Nanobody variants against a Parashewanella DUF3077 protein

We begin with a nanobody of 119 residues that has no reliably predicted position on its target, a DUF3077 domain-containing protein from Parashewanella. All structures and binding effects described here are computed, and none is a laboratory measurement.

The target, possibly one domain of the protein: MPSYAFDLSKNQHVAVRRLMAEVYTKFTLAIRQQHFTCAHKYSGMASALVRVCLVVLNDYELYLMCELLADVLQAQMEYHQYLKAA

The starting binder: QVQLQESGGGLVQAGGSLRLSCAASERLSSPSLSGWYRQAPGKEREFVATIMSRGGTNYADSVKGRFTISRDNAKNTVYLQMNSLKPEDTAVYYCAAHVLIAGTFYLYWGQGTQVTVSS

Modelled complex:
Amino acid sequence: MPSYAFDLSKNQHVAVRRLMAEVYTKFTLAIRQQHFTCAHKYSGMASALVRVCLVVLNDYELYLMCELLADVLQAQMEYHQYLKAA
Amino acid sequence: QVQLQESGGGLVQAGGSLRLSCAASERLSSPSLSGWYRQAPGKEREFVATIMSRGGTNYADSVKGRFTISRDNAKNTVYLQMNSLKPEDTAVYYCAAHVLIAGTFYLYWGQGTQVTVSS
Repeated sequence: MPSYAFDLSKNQHVAVRRLMAEVYTKFTLAIRQQHFTCAHKYSGMASALVRVCLVVLNDYELYLMCELLADVLQAQMEYHQYLKAA
Repeated sequence: QVQLQESGGGLVQAGGSLRLSCAASERLSSPSLSGWYRQAPGKEREFVATIMSRGGTNYADSVKGRFTISRDNAKNTVYLQMNSLKPEDTAVYYCAAHVLIAGTFYLYWGQGTQVTVSS
């Protein structure tokens, strides 16, 4: 089975990809500015998009990609919080 | 390239159990998401269960409480324990692994294993 990214022929994939990319951008900026409350909020918004993909869209490929993307943000949030506390 | 091989499918009576295995040809990097999908004749592919590399799980409502997904990282293998099987669980079950490596998504599918539940 070959690898792939979002299916840009599907409107829902295009829309969700755009929303997730915006969340990633804002999360990254919040981390750079050490605004960790804001970064946590954007990580939570990524998790909400995962729920939309699973429950509302019933699009399992989209769900899989978004779940993985949201986990990256959660892991980064935890890492930066631990480093800041040290 | 990661290759996935399913095993453990077969014929079982309703109320019985099966355990599916999905062996990966190599260790999956983190973050990764492994899971099971099924497709019955004339129906669309249906989500069954997923497990994150960090341990989180998700289940379709139709299987929650009856199916359990687990992982053995030493064997690069994901399992689906299917209990209290019903005829409507009859399908080809596909293993999938989704991996994010250096900003690129990789999605791998197995060839599928047939599960048949007789009444």

Numbering runs sequentially along each chain, without an antibody scheme. Each candidate is made from the best design so far, the baseline.

Take serine in place of Leu107 in the binder's CDR3 loop, where the leucine's contacts are unknown. Is this candidate a tighter or a looser binder?

Result: Tighter, by prediction, and it becomes the baseline. The binder settles into position, with Ser107 just brushing target residues Pro2 to Ala5. A small side chain may fit better beside this loop.

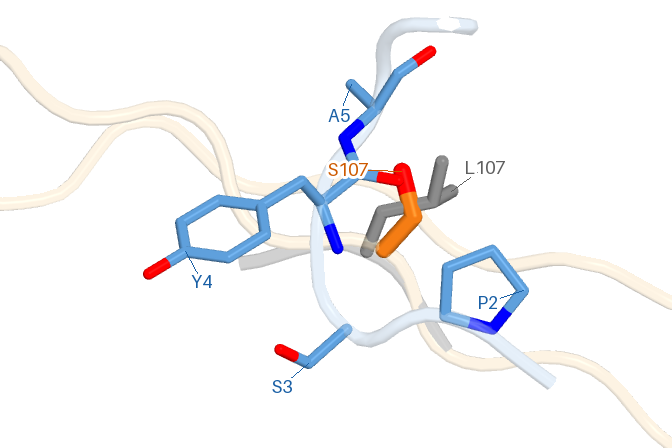
Serine (orange) in place of Leu107 (gray) beside target Pro2, Ser3, Tyr4 and Ala5 (blue), with the old binder laid onto the new pose. Dashes in these pictures mark polar contacts in a single prediction; a bond that most other predictions lack is treated as absent in the text.

Pro31 in CDR1 rests against target Val72. Does asparagine in place of Pro31 make a weaker or a stronger partner?

Result: Stronger, the prediction suggests, and the edit stays. Asn31 also rests on Val72, while binder Met52 moves from target Leu68 to Glu67, and binder Arg54 loses contacts with target Asp71 and Glu78. The contacts do not explain the gain, though removing proline's rigid ring may relax the loop.

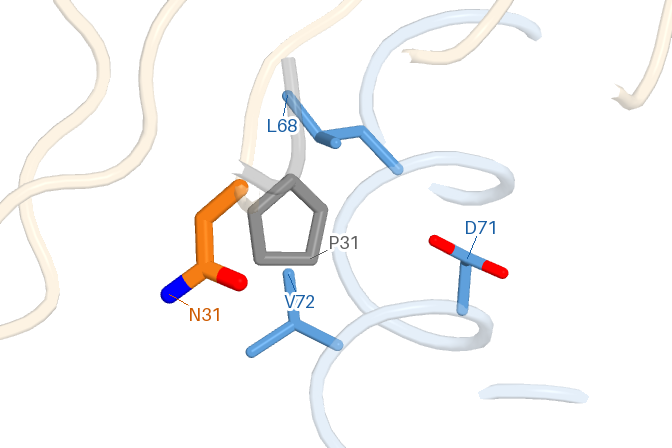
Asparagine in place of Pro31, with target Leu68, Asp71 and Val72.

Ala102 in CDR3 only grazes target Tyr24. How does a candidate with glycine in place of Ala102 bind?

Result: It is predicted to bind much as the baseline does, so alanine stays. Glycine grazes Tyr24 too, and binder Met52 returns from target Glu67 to Leu68. The alanine's methyl group seems to contribute little.

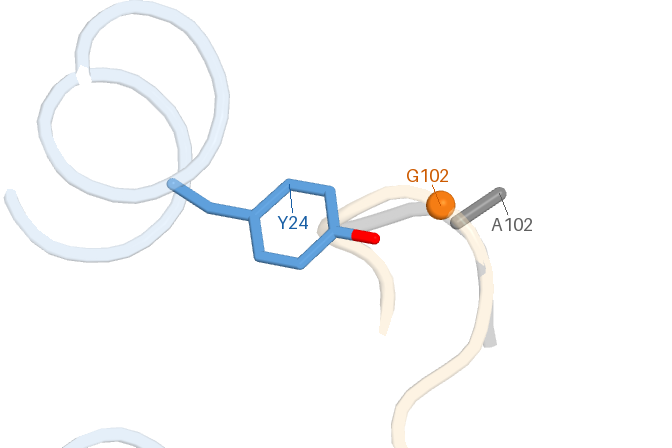
Glycine in place of Ala102, with target Tyr24.

In CDR3, His98 lies against target Met65, while Ser107 now touches target Ala5 and shares a backbone hydrogen bond with target Ser3. What happens to engagement with alanine in place of both His98 and Ser107?

Result: Probably much weaker engagement, as the model can no longer place the binder with confidence. Losing the histidine's packing may matter, but the two edits cannot be separated here.

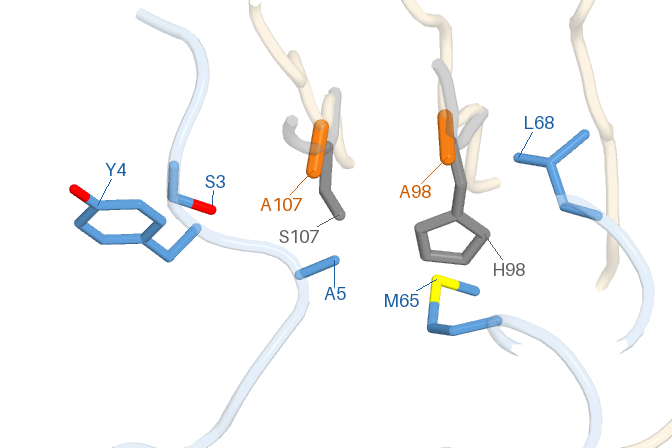
Alanine in place of His98 and Ser107, laid onto the earlier pose, with target Ser3, Tyr4, Ala5, Met65 and Leu68.

Binder Ala102 skims target Tyr24, and its neighbor Gly103 skims target Ala21 and Tyr24. Does arginine in place of Ala102, with phenylalanine in place of Gly103, help or harm?

Result: It harms predicted binding greatly. Arg102 still hardly reaches Tyr24, while Phe103 lies against target Tyr24 and Thr25. Binder Phe105 gains a backbone hydrogen bond to target Ala5, but binder Asn58 leaves target Leu64. The added bulk or the loss of a flexible glycine may strain CDR3.

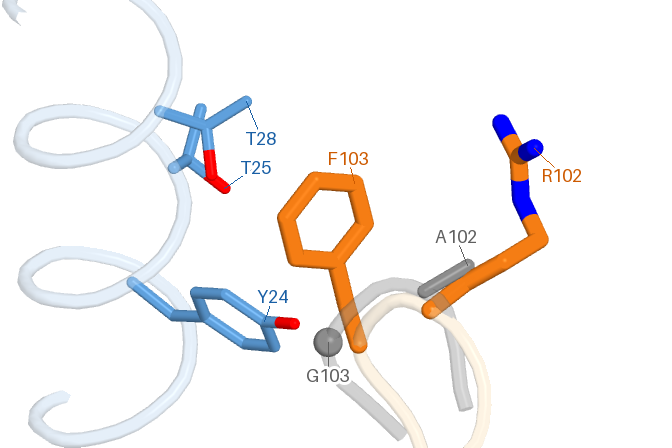
Arginine in place of Ala102 and phenylalanine in place of Gly103, with target Tyr24, Thr25 and Thr28.

Consider leucine in place of Asn31, which sits on target Val72. Does it raise, lower or preserve binding?

Result: It lowers predicted binding sharply. Leu31 finds no lasting contact, binder Phe105 leaves target Leu69, and binder Ser107 loses its bond to target Ser3. New polar links, from binder Arg54 and Asn58 to target Glu78 and Glu67 respectively, do not compensate. This position seems to prefer a compact polar residue.

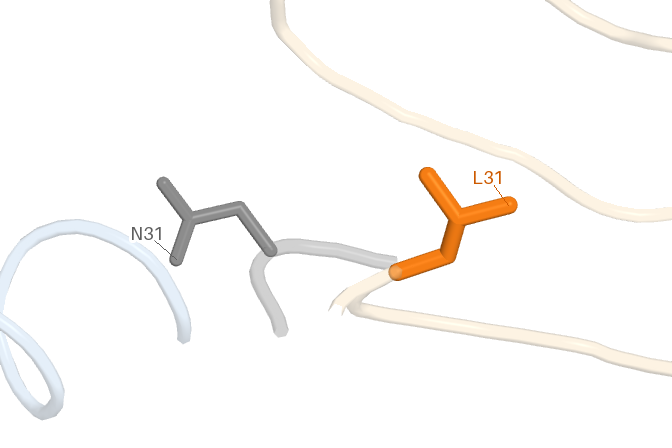
Leucine in place of Asn31, with the old binder laid onto the new pose.

Met52 in CDR2 touches target Glu67 and Asp71, and Phe105 in CDR3 sits among target Phe6, Met20, Met65, Leu68 and Leu69. With leucine in place of Met52 and isoleucine in place of Phe105, is binding tighter or looser?

Result: Tighter, as modelled, and both edits enter the baseline. Leu52 meets target Leu68 and Asp71, and Ile105 meets target Ala5, Met20, Met65 and Leu68. Branched aliphatic side chains may suit this largely hydrophobic surface, although this comparison credits neither edit alone.

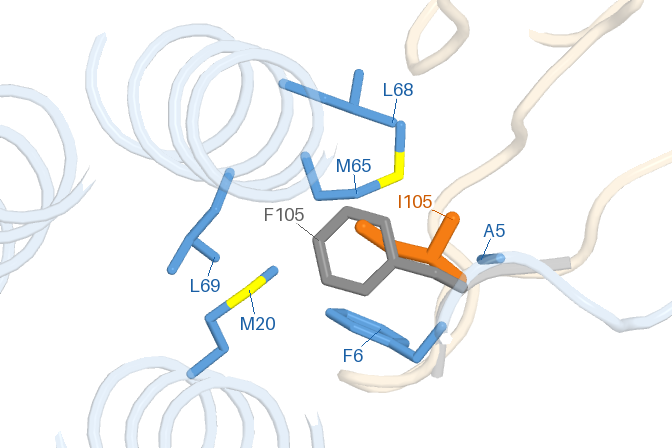
Isoleucine in place of Phe105, with target Ala5, Phe6, Met20, Met65, Leu68 and Leu69.

With binder Leu52 now against target Leu68 and Asp71, does arginine in place of Leu52 make a weaker or a stronger partner?

Result: Far weaker, it appears from the model. Arg52 forms a salt bridge with target Glu67, touches Asp71 and hydrogen bonds to Gln74. However, binder Phe47 and Asn58 lose their packing on target Leu64, and Asn58 also on target Tyr63. The polar gains probably cannot repay the lost hydrophobic contact.

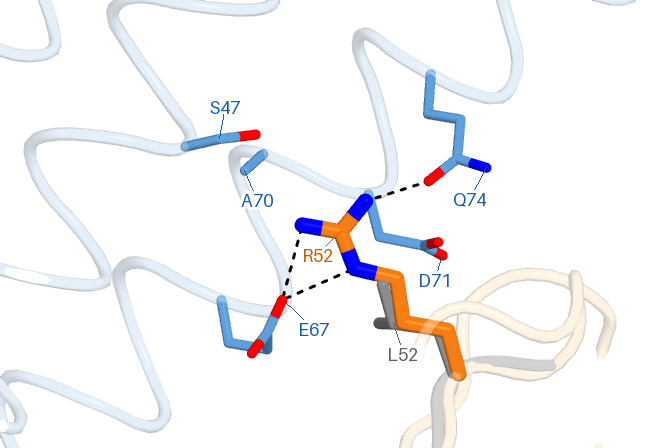
Arginine in place of Leu52 near target Glu67, Asp71 and Gln74, with the old binder laid onto the new pose.

Binder His98 touches target Met65, and binder Ile105 touches target Ala5, Met20, Met65 and Leu68. How does binding compare with alanine in place of His98 and phenylalanine in place of Ile105?

Result: It is predicted to be much weaker. The binder shifts, setting Ala98 against target Leu64, Met65 and Leu68, while Phe105 trades target Ala5 for Leu69. In the binder's framework, Tyr37 takes over target Tyr60 and Leu64 from Phe47, and Arg45 loses its salt bridge to target Glu61. His98 may help hold the binder's orientation, though it has not been changed alone.

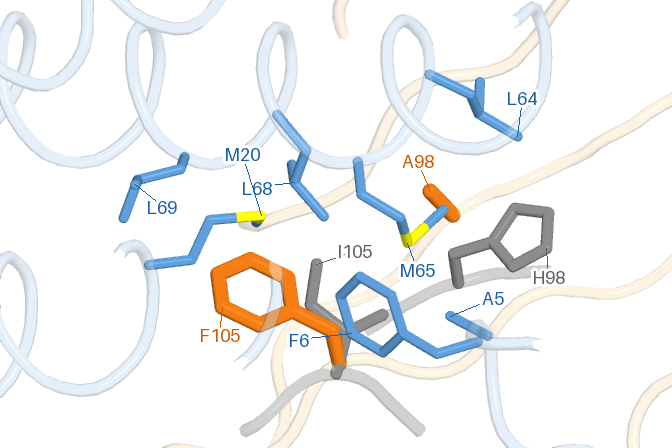
Alanine in place of His98 and phenylalanine in place of Ile105, near target Met20, Leu64, Met65, Leu68 and Leu69.

Asn58 in CDR2 hydrogen bonds to target Tyr63 and leans on both Tyr63 and Leu64. What would valine in place of Asn58 do to engagement?

Result: Weaker engagement is expected. Valine keeps both packing contacts, and binder Arg54 gains packing on target Asp71, but valine's side chain cannot hydrogen bond. That missing bond is the likely cost.

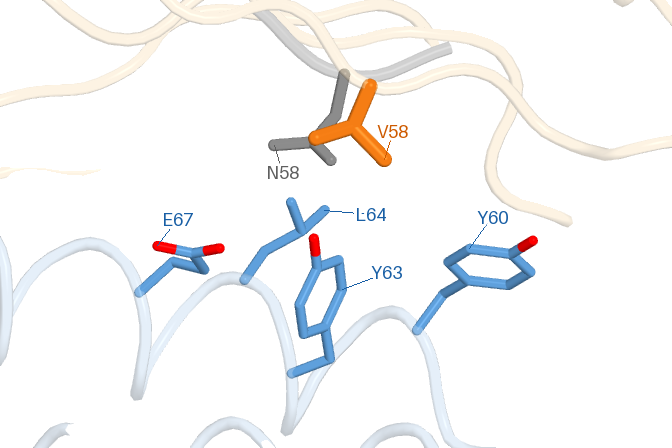
Valine in place of Asn58, with target Tyr60, Tyr63, Leu64 and Glu67.

Binder Ile105 occupies the hydrophobic patch around target Met20 and Met65, and binder Ser107 bonds to the backbone of target Ser3. Does phenylalanine in place of Ile105, with valine in place of Ser107, help or harm?

Result: It harms modelled binding. Phe105 adds target Phe6 and Leu69 and a backbone bond to Ala5, while Val107 keeps its backbone bond and presses on target Ser3 and Ala5. Binder Arg45 and His98 lose their respective contacts with target Glu61 and Met65. This candidate alone cannot tell us which edit is responsible.

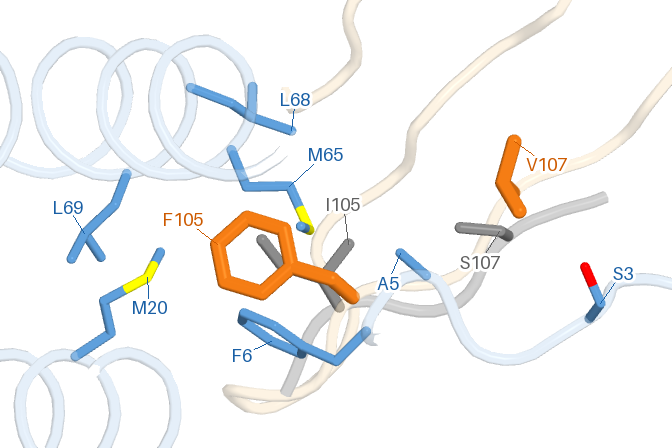
Phenylalanine in place of Ile105 and valine in place of Ser107, near target Ser3, Ala5, Phe6, Met20 and Met65.

Now consider valine in place of Ser107 alone, at that same backbone link to target Ser3. Does it raise, lower or preserve binding?

Result: It roughly preserves predicted binding, and serine stays. Val107 makes the same contacts as in the previous candidate, with the same losses at target Glu61 and Met65. That points to Phe105 as the earlier liability, perhaps because its ring fits less comfortably than isoleucine.

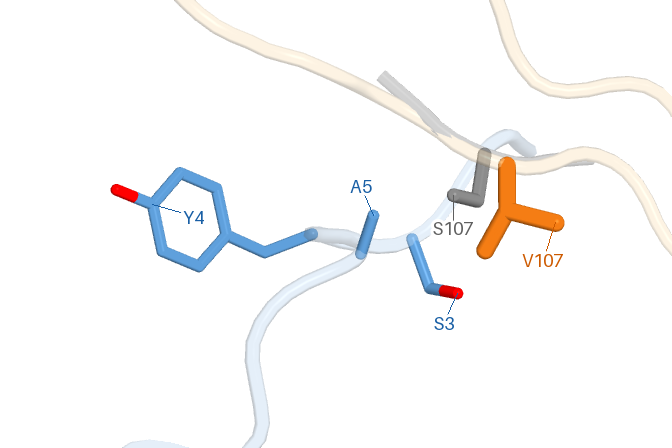
Valine in place of Ser107, with target Ser3, Tyr4 and Ala5.

Arg54 in CDR2 forms a salt bridge with target Asp71 and rests on target Ala75. Does threonine in place of Arg54 give a tighter or a looser binder?

Result: Looser, by prediction. Thr54 touches Asp71 and hydrogen bonds to it, but this short, neutral side chain gives up the charge pairing and the reach to Ala75. Either loss could matter.

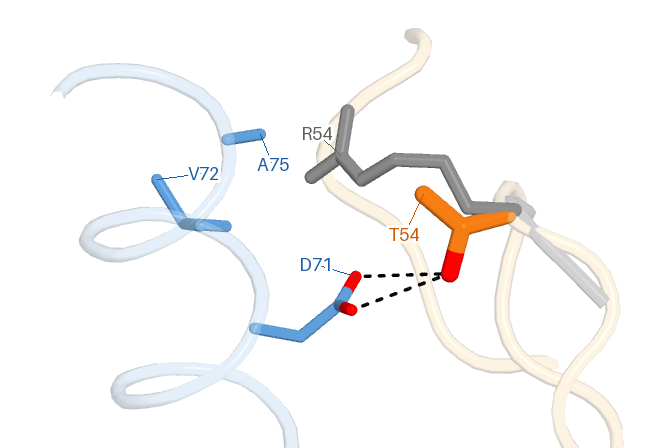
Threonine in place of Arg54, with target Asp71, Val72 and Ala75.

Return to binder Ala102 and its glancing contact with target Tyr24. Does glutamine in place of Ala102 make a weaker or a stronger partner?

Result: Apparently neither, in the model, so the baseline stands. Glutamine scarcely meets Tyr24, like alanine and glycine, which suggests a tolerant position at the interface's edge.

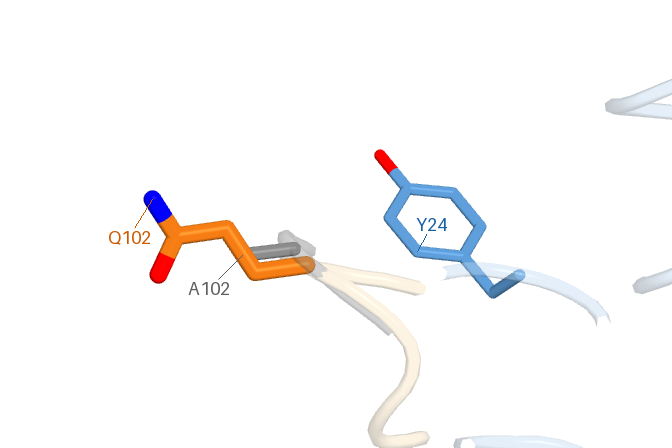
Glutamine in place of Ala102, with target Tyr24.

Binder Ser107 holds target Ser3 through its backbone. How does a candidate with tryptophan in place of Ser107 bind?

Result: It is computed to bind far more weakly. Trp107 lies against target Ser3 and Ala5, but the backbone bond disappears and binder His98 leaves target Met65. Since serine and valine fare well here, and leucine and tryptophan poorly, bulk probably keeps the two backbones apart.

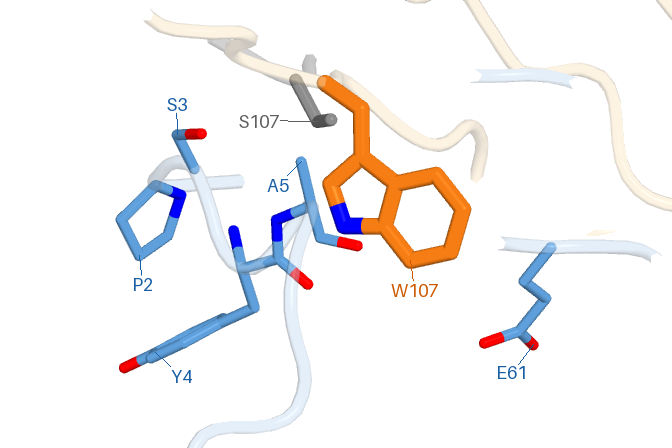
Tryptophan in place of Ser107, with target Pro2, Ser3, Tyr4, Ala5 and Glu61.

Leu33 in CDR1 contacts target Leu64 and Leu68. What follows for engagement with valine in place of Leu33?

Result: Little change is predicted, and leucine stays. The binder nevertheless shifts, bringing Val33 against target Tyr4 and Leu68. Binder Phe47, Thr50 and Leu52 pick up target Pro2, Tyr4 and Glu67 respectively, while some contacts with target Glu61, Tyr63 and Leu64 lapse. The gains and losses may balance.

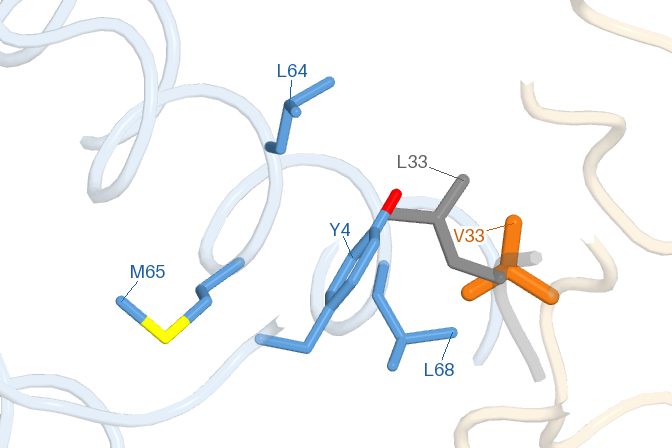
Valine in place of Leu33, with target Tyr4, Leu64, Met65 and Leu68.

Thr50 in CDR2 touches target Leu64, and Leu100 in CDR3 nestles among target Tyr24, Leu68 and Leu69. Does histidine in place of Thr50, with aspartate in place of Leu100, help or harm?

Result: It harms predicted binding severely, leaving no dependable arrangement of the complex. Burying aspartate's charge among hydrophobic residues is probably costly, and histidine may crowd Leu64, but their shares are unknown.

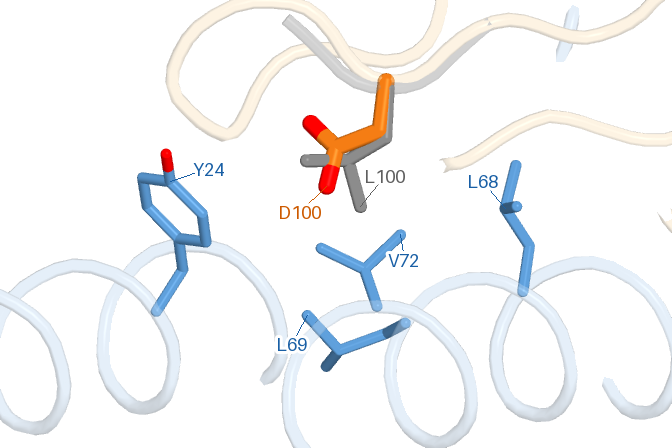
Aspartate in place of Leu100, laid onto the earlier pose, with target Tyr24, Leu68, Leu69 and Val72.

Consider lysine in place of Arg54, which pairs with target Asp71 and touches target Ala75. Does it raise, lower or preserve binding?

Result: It lowers computed binding a great deal. Lys54 keeps the salt bridge but loses Ala75, and binder Gln1 picks up target Pro2. Charge alone seems insufficient, and arginine's shape and reach may count. The contacts do not explain why lysine fares worse than threonine.

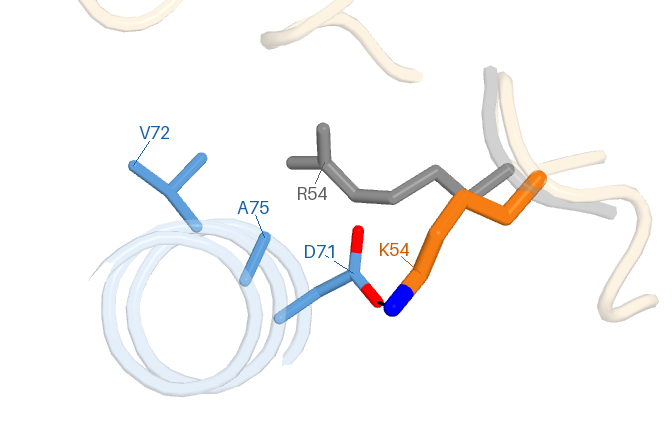
Lysine in place of Arg54, with target Asp71, Val72 and Ala75.

The best design overall carries asparagine in place of Pro31, leucine in place of Met52, isoleucine in place of Phe105 and serine in place of Leu107. It has a confidently modelled interface and is predicted to bind far better than the start.

Its sequence: QVQLQESGGGLVQAGGSLRLSCAASERLSSNSLSGWYRQAPGKEREFVATILSRGGTNYADSVKGRFTISRDNAKNTVYLQMNSLKPEDTAVYYCAAHVLIAGTIYSYWGQGTQVTVSS

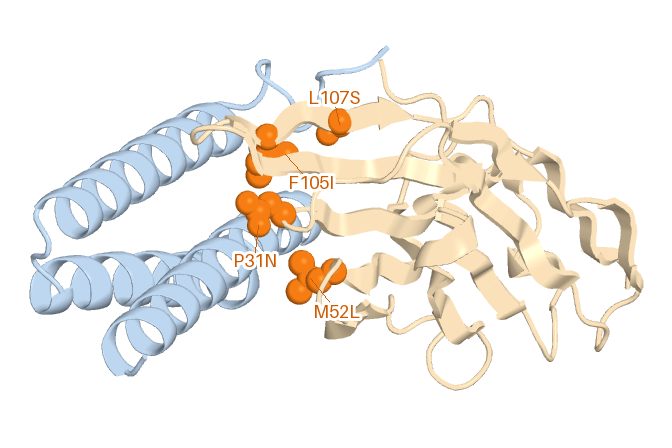
The final complex, with the target pale blue, the binder pale orange and the side chains that differ from the start as orange spheres.

What, then, does this target want? The predictions favor covering its hydrophobic helical surface around Leu64, Met65, Leu68 and Leu69 with medium aliphatic side chains: binder Leu33 (or valine), Leu52, Leu100 and Ile105, supported by Phe47, Thr50 and His98. Around that core they favor specific polar residues, with binder Arg54 at target Asp71 and Ala75, binder Asn58 at target Tyr63, and binder Asn31 beside target Val72. Binder position 107 does best with serine or valine, small enough to allow the backbone bond to target Ser3, while position 102 tolerates alanine, glycine or glutamine.

In the binder, the predictions argue against bulk at 107, proline or leucine at 31, arginine at 52, lysine or threonine at 54, valine at 58 and phenylalanine at 105. On the evidence of paired edits only, they also discourage removing His98, enlarging 102 and 103 together, and combining histidine at 50 with aspartate at 100.